Student: What surface of the target does this binder cover?

Tutor: It covers a mostly helical face of a bacterial R3H domain-containing protein, where leucines, a valine and a tryptophan lie among polar and charged side chains. The binder is an 81-residue miniprotein that lays two helices against it. All structures and binding effects here are computed, and none has been tested experimentally.

Student: The target sequence is: MDIEDSLEEVLKTLLKHLEFPFSKIAITEEEKDNFDINIKCDNPSMLIGYHGENIQALQHLLKVIIWKQCENEKFNILLDIDDYRKRQEENVINLTARKVEMARKTGRKQILPPMSPYFRRKIHLYCMGAGFDDIETSSEGEDDRRHVVIKLK

The starting binder is: SEEEEEERRRRKLRRVSAFLRLLYARLKEIKKELRRELEEEGGDGEDSEEKKEMLGEIEEVMAFVARLIRHYRRRIAEAEQ

A model of the two together, with the target as the first chain:
């Protein structure tokens, strides 16, 4: 049994036992022995976990099981859930839009929750777009407390 | 109803908890097997570096599963009150 077929079978079995509903698993191998795996589901948050902790652990678990089944063959996997990054990005942008409106209404700076560098960059780029000539953003705080501040110019 | 929905939730918690415990046991057996193989080879086997890397990954997954087991144990206890 090749690695791709084993990956699909094992992942389906794991998700079934965790009682996590999914609609589709897509596996692609763009480079030899490097598999991109995407899970389609309606409610990915449980599977992704806090800061992606659960999906990373699931990825490691899948690798361990397949490595053992396939007699220690060398391979790499990248496990993802298609809507996770999209949904989180949408949530961050929606929050940002609400904070921009509040800054405009009140004249007071708005402080967003601490976020990863990835999401903080998305906020900065969003506020650099058209219609935000009146808006200035900055990142403040250290490490896990680092966050974006939105204010009027 | 609320009673039927909560009972369904409790059954799910117990099924997932049981699976997690079986998973932990399986990972522990794989860990033991890898350690044995590394000891028999004296650390110089053809695949010893890959086995050492995999052993580290197994330990990380086991730690995560143990945290989930503790989490589900608490949720089951709370649901039984």
């Amino acid at each position: 049994m090749d690695i791709e077929d084993s990956l699909e079978e094992v992942l389906k079995t794991l998700l079934k036992h965790l009682e996590f509903p999914f609609s589709k698993i897509a596996i692609t191998e763009e480079e030899k022995d490097n598999f991109d795996i995407n899970i389609k589901c309606d409610n990915p948050s449980m599977l992704i976990g806090y800061h992606g902790e659960n999906i990373q652990a699931l990825q490691h678990l899948l690798k361990v099981i397949i490595w053992k089944q396939c007699e220690n063959e060398k391979f790499n996997i990248l496990l993802d859930i298609d809507d996770y990054r999209k949904r989180q990005e949408e949530n961050v942008i929606n929050l940002t839009a609400r904070k921009v409106e509040m800054a405009r209404k009140t004249g007071r700076k708005q402080i967003l929750p601490p976020m990863s560098p990835y999401f903080r960059r998305k906020i900065h780029l969003y506020c650099m777009g058209a219609g935000f000539d009146d808006i200035e953003t900055s990142s403040e705080g250290e490490d896990d407390r680092r966050h974006v501040v939105i204010k009027l110019k | 109803s609320e009673e039927e929905e909560e009972e369904r939730r409790r059954r799910k918690l117990r099924r997932v908890s049981a699976f997690l415990r079986l998973l932990y046991a399986r990972l522990k057996e794989i860990k033991k097997e890898l350690r044995r193989e590394l000891e028999e080879e004296g650390g110089d086997g053809e695949d010893s570096e890959e086995k050492k890397e995999m052993l580290g990954e197994i330990e990380e997954v086991m730690a995560f599963v143990a945290r989930l087991i503790r989490h589900y144990r608490r949720r089951i206890a709370e649901a039984e009150q």

How do they fit together?

Tutor: Binder helix 1 runs from the target's H17, L18 and E19, past L61, to W67 and K68. Helix 2 follows the target's stretch from E53 to W67.

Student: What happens with the substitution E33I, in binder helix 1?

Tutor: Predicted affinity is lower, so the starting design remains the running best. E33 forms a salt bridge with the target's K68, which isoleucine cannot do. This candidate has no reliably modeled bound arrangement, so the cause is uncertain.

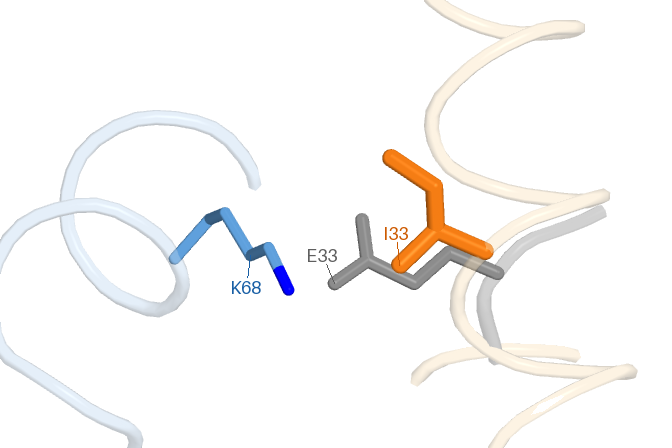
E33I beside target K68, with the old side chain gray, the new one orange and the target's residues blue. Only one of the repeated predictions is pictured each time, with dashes for its possible hydrogen bonds; the discussion ignores those that don't recur across predictions.

Student: And F19V, on the same helix?

Tutor: It is predicted to bind worse, and F19 stays. The phenylalanine ring rests against the target's H17 and L18. Valine is probably too short to fill that space, though the prediction is too unsure of its placement to show this.

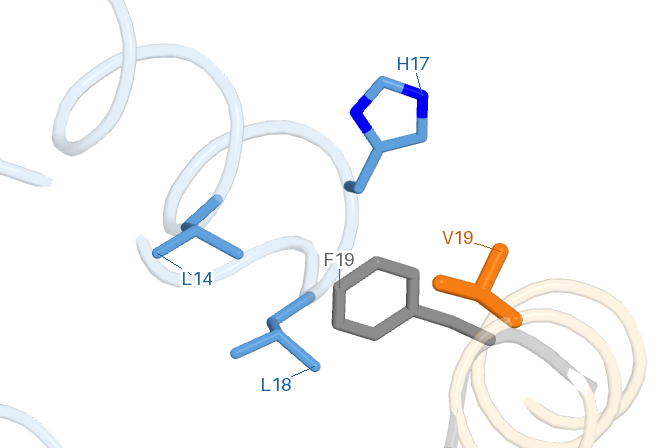
F19V with target L14, H17 and L18.

Student: What does E50R do in helix 2?

Tutor: Predicted affinity is about the same, so E50 is retained. Both side chains lie against the target's W67, but arginine trades the hydrogen bond to W67 for one to the backbone of target E73. Elsewhere, binder E53 pairs with target K63 and binder E57 hydrogen-bonds to target H60, while binder K51 leaves W67. These shifts may cancel out.

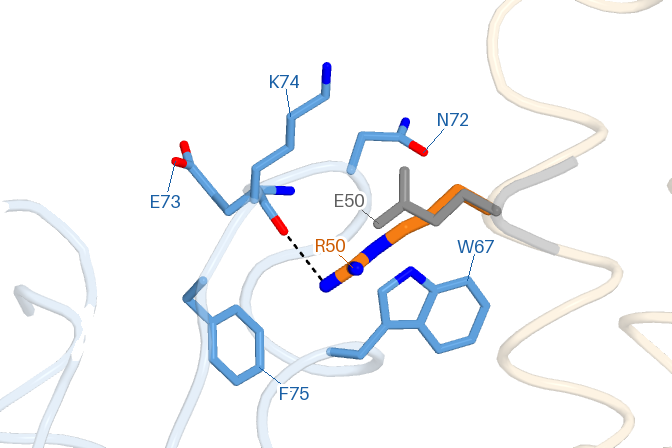
E50R with target W67, N72, E73, K74 and F75.

Student: How about H71Q, farther along helix 2?

Tutor: The calculation favors it, and this candidate becomes the running best. Neither histidine nor glutamine keeps a lasting contact with the target, so the contacts don't explain the gain. An effect on the binder's own helix is one possibility.

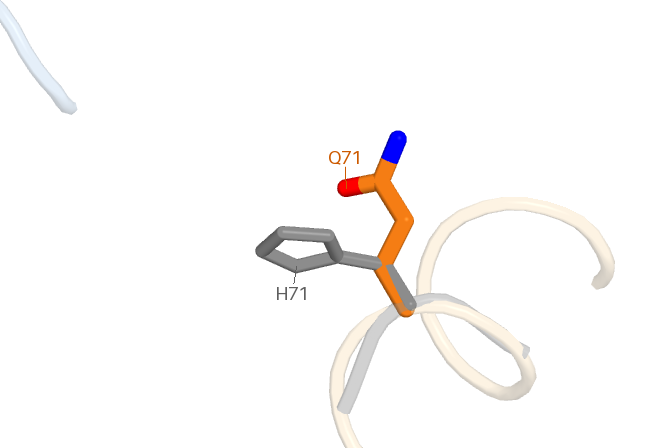
H71Q, with no target residue near enough to draw.

Student: With Q71 in place, what comes of E50Q?

Tutor: There is no real change in predicted affinity, and it is set aside. Glutamine stays against the target's W67 but gives up the hydrogen bond to it and the contact with target K74, bonding instead to the backbone of target N72. Binder E57 and R67 gain polar links to target H60 and E53, respectively. Touching W67 may matter more here than charge.

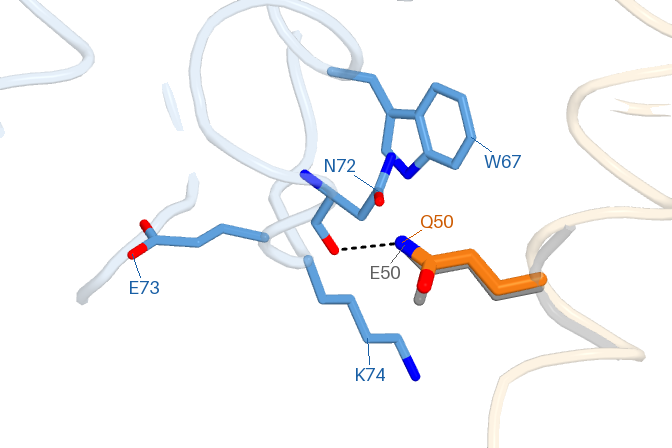
E50Q with target W67, N72, E73 and K74.

Student: What about M54L, in helix 2?

Tutor: Predicted affinity decreases, so methionine stays. M54 spans the target's K63, V64 and W67, whereas leucine reaches only V64 and W67. Binder I30 now meets V64 and binder E57 leans on K63, evidently without compensating. The long, flexible methionine seems to fit this surface better than a branched chain.

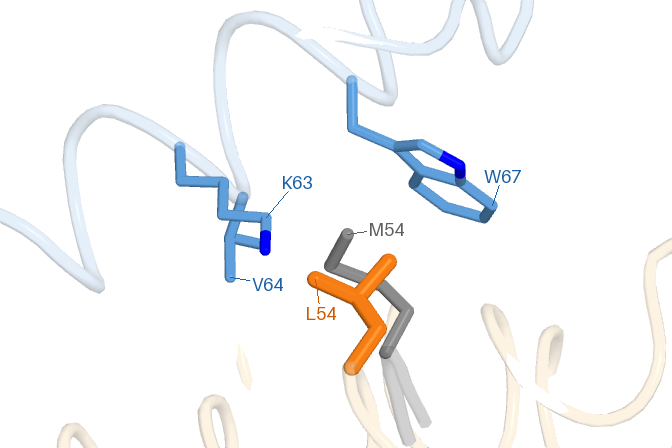
M54L with target K63, V64 and W67.

Student: How does E33D fare in helix 1?

Tutor: It comes out level with the running best in the calculation and isn't adopted. The shorter aspartate only grazes the target's K68, so the salt bridge itself appears dispensable, at least while the negative charge remains.

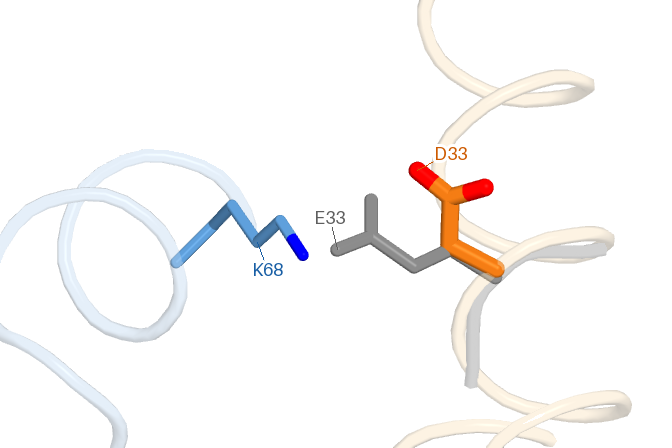
E33D beside target K68.

Student: And E57M, in helix 2?

Tutor: Predicted affinity increases, and M57 joins Q71 in the running best. Glutamate makes a salt bridge with the target's K63, while methionine nestles against both K63 and target H60. A lysine offers a hydrocarbon stem as well as a charge, and covering that stem and the histidine ring may be worth more than an ion pair competing with water.

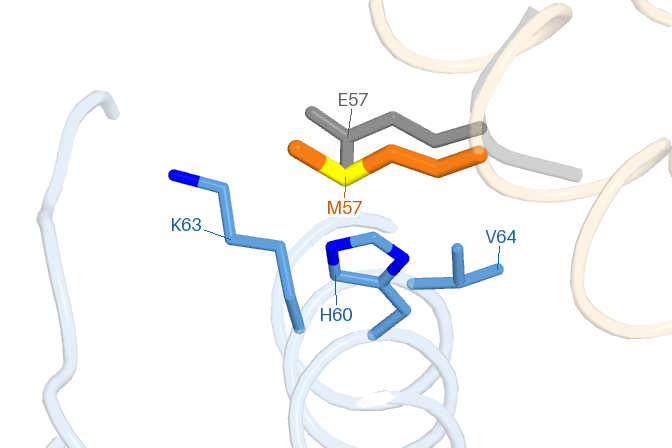
E57M with target H60, K63 and V64.

Student: What follows from L20I, in helix 1?

Tutor: The calculation has no clear preference, so L20 remains. Either isomer only brushes the target's L18, which probably leaves their different shapes little to act on.

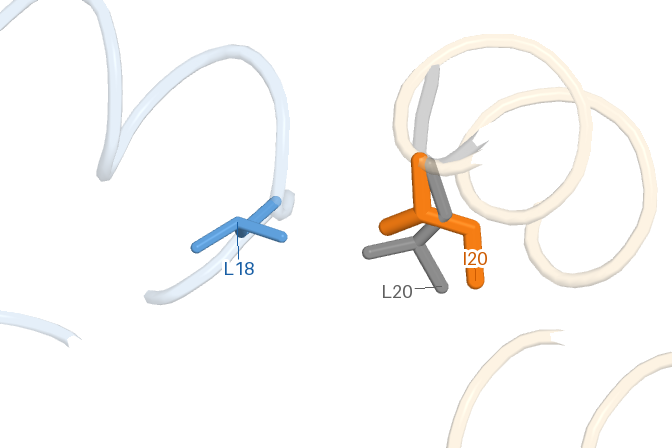
L20I beside target L18.

Student: What about E60D, in helix 2?

Tutor: It is predicted to bind about equally well, and E60 is kept. Glutamate hydrogen-bonds to the target's H60, which aspartate scarcely reaches. That suggests the bond contributes little.

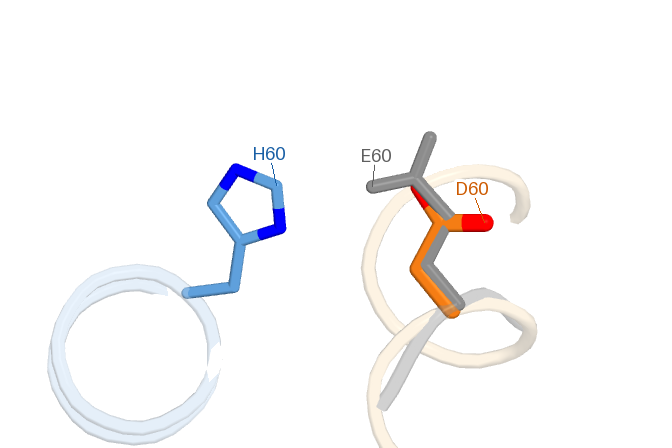
E60D beside target H60.

Student: And K12R, early in helix 1?

Tutor: Predicted affinity holds steady, leaving the running best as it is. Lysine and arginine both lie against the target's E19, and either long, positive side chain seems to serve.

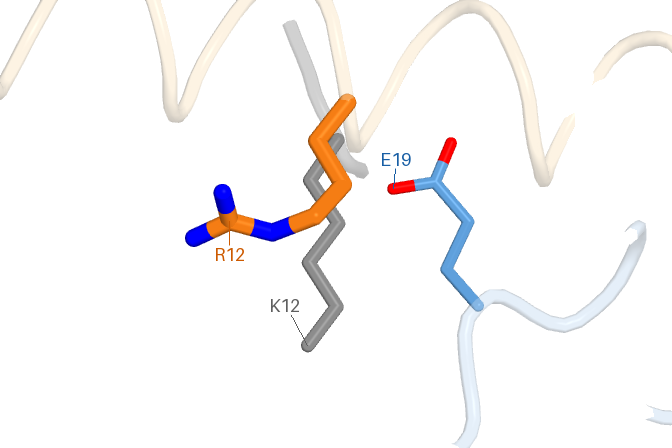
K12R beside target E19.

Student: What does M54L do now that M57 is present?

Tutor: It is again disfavored by the calculation and dropped. This time leucine keeps the target's K63 and W67 but loses V64, which binder I30 picks up. Binder E50 also loses its hold on target W67 and K74. In both settings, leucine covers only part of what methionine does.

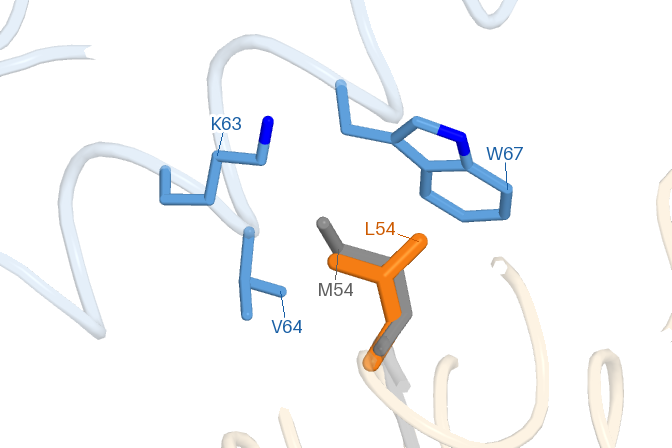
M54L with target K63, V64 and W67.

Student: And E33D in this newer background?

Tutor: Once more, predicted affinity is essentially unchanged, and E33 stays. Aspartate now has no persistent contact with the target at all, strengthening the inference that a direct bridge to target K68 is optional.

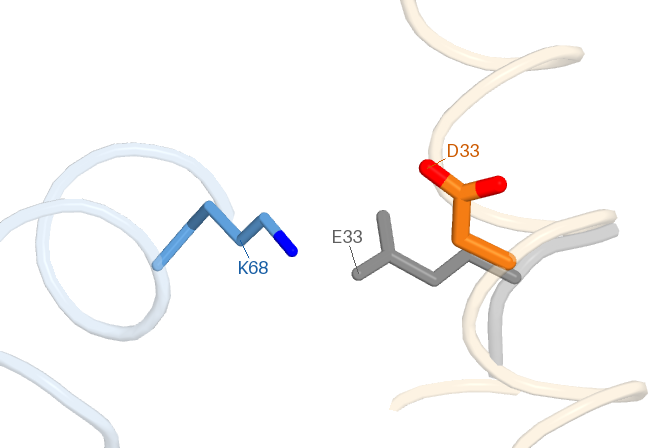
E33D beside target K68.

Student: How does E33T compare with the running best?

Tutor: This candidate is predicted to bind worse and is discarded. Threonine loses the bridge to target K68, and binder V16, L27 and E50 come away from target L18, L61 and K74, respectively. Since aspartate loses the bridge without penalty, that loss alone is a poor explanation. Threonine and isoleucine both remove the charge and branch close to the backbone, which suits helices poorly. Either feature could be responsible.

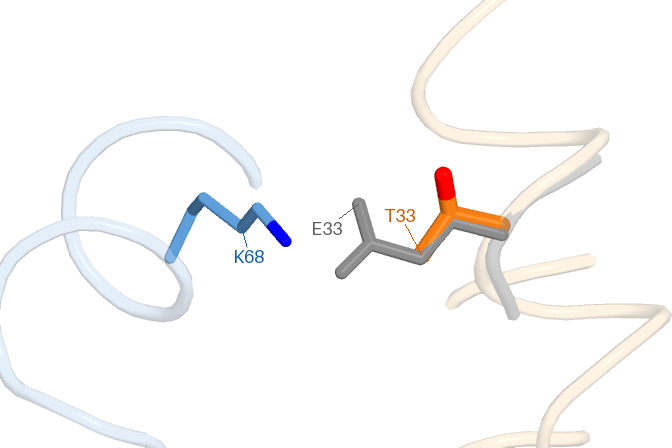
E33T beside target K68.

Student: What happens with E60S, in helix 2?

Tutor: Predicted binding is much the same, so it isn't carried forward. Serine makes only glancing contact with the target's H60 in place of the hydrogen bond, while binder R67 gains a salt bridge to target E53. Neither length nor negative charge looks essential at position 60.

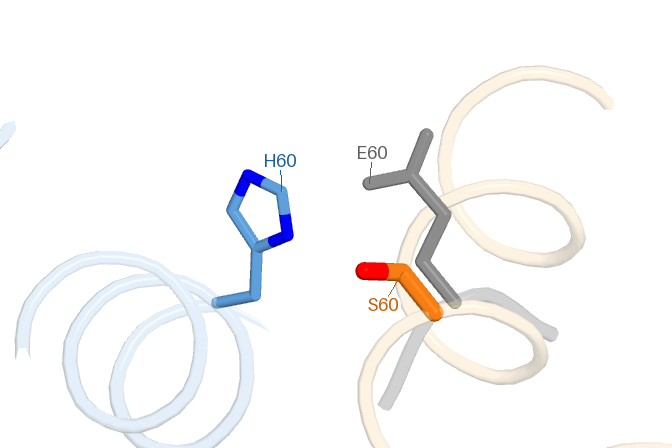
E60S beside target H60.

Student: And F64W, a turn farther along?

Tutor: Predicted affinity is higher, making this the running best. Phenylalanine sits against the target's E53, N54 and A57. Tryptophan keeps N54 and A57 and adds a hydrogen bond to N54, something its ring NH allows and phenylalanine cannot offer. That plausibly suits this partly polar patch. Binder L20 also settles onto target L18, and binder R67 bridges to E53, though that bridge also appears in candidates with no predicted gain.

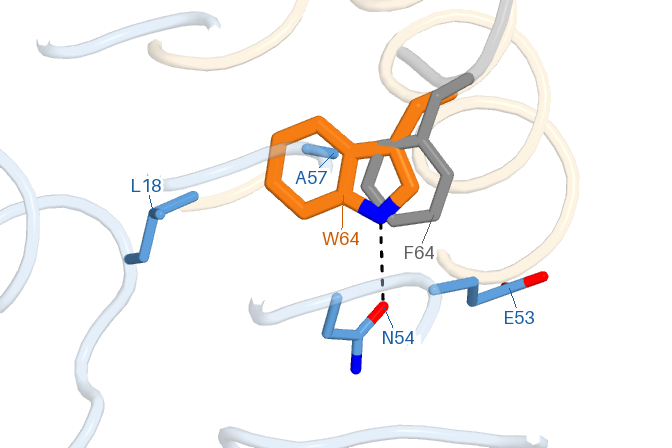
F64W with target L18, E53, N54 and A57.

Student: What does D44G do, in the loop between the binder's helices?

Tutor: The calculation is indifferent, and D44 remains. Neither residue engages the target steadily, and glycine's extra flexibility seems to be tolerated there.

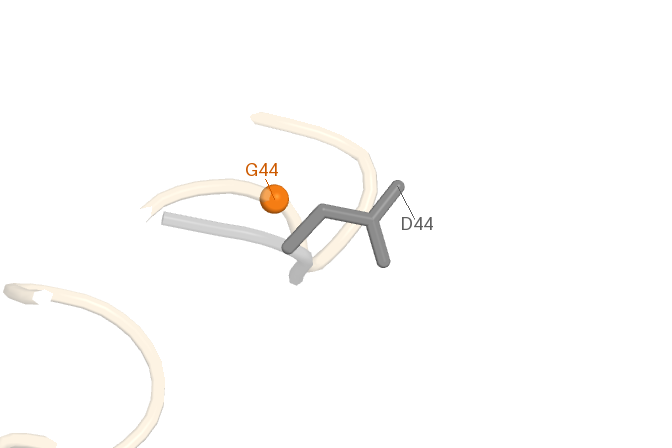
D44G, with no target residue near enough to draw.

Student: How about Y72H, in helix 2?

Tutor: Predicted affinity stays about where it is, so Y72 is retained. Tyrosine only skims the target's L18 and histidine makes no stable contact, so there is apparently little to lose.

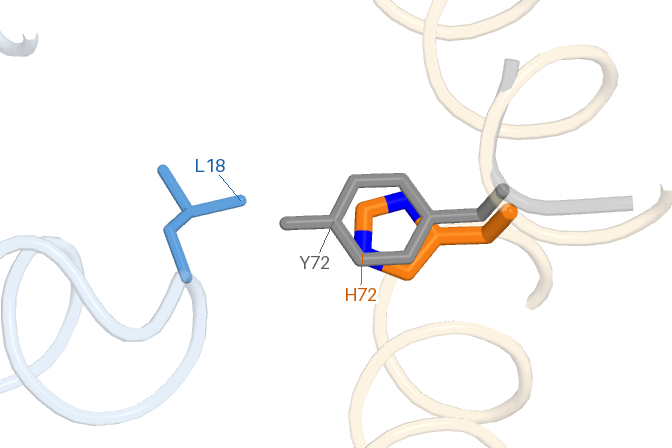
Y72H beside target L18.

Student: Which design comes out best overall?

Tutor: The one carrying H71Q, E57M and F64W. It is predicted to bind far better than the start, and its interface is modeled with confidence.

Its sequence is: SEEEEEERRRRKLRRVSAFLRLLYARLKEIKKELRRELEEEGGDGEDSEEKKEMLGMIEEVMAWVARLIRQYRRRIAEAEQ

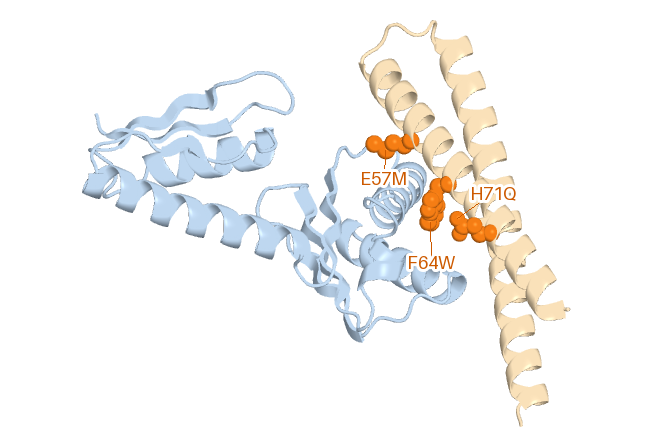
The final complex, with the target pale blue, the binder pale orange and the substituted M57, W64 and Q71 side chains as orange spheres.

Student: So what does this target want from a binder?

Tutor: The predictions favor broad nonpolar coverage of the target's H60, K63, V64 and W67, with flexible methionines at binder positions 54 and 57. They also favor large aromatic side chains: phenylalanine at 19 against target H17 and L18, and tryptophan at 64, which both packs and hydrogen-bonds at target N54. Binder L23, L27, L34, I58 and V61 extend the modeled hydrophobic contact, although no candidate probes them. Glutamine is preferred to histidine at 71, for reasons the contacts leave open.

The polar contacts at binder positions 12, 50 and 60 look more forgiving, while 33 does best with an acidic residue of either length. What the predictions advise against is isoleucine or threonine at 33, shrinking 19 to valine, and replacing the methionine at 54 with leucine.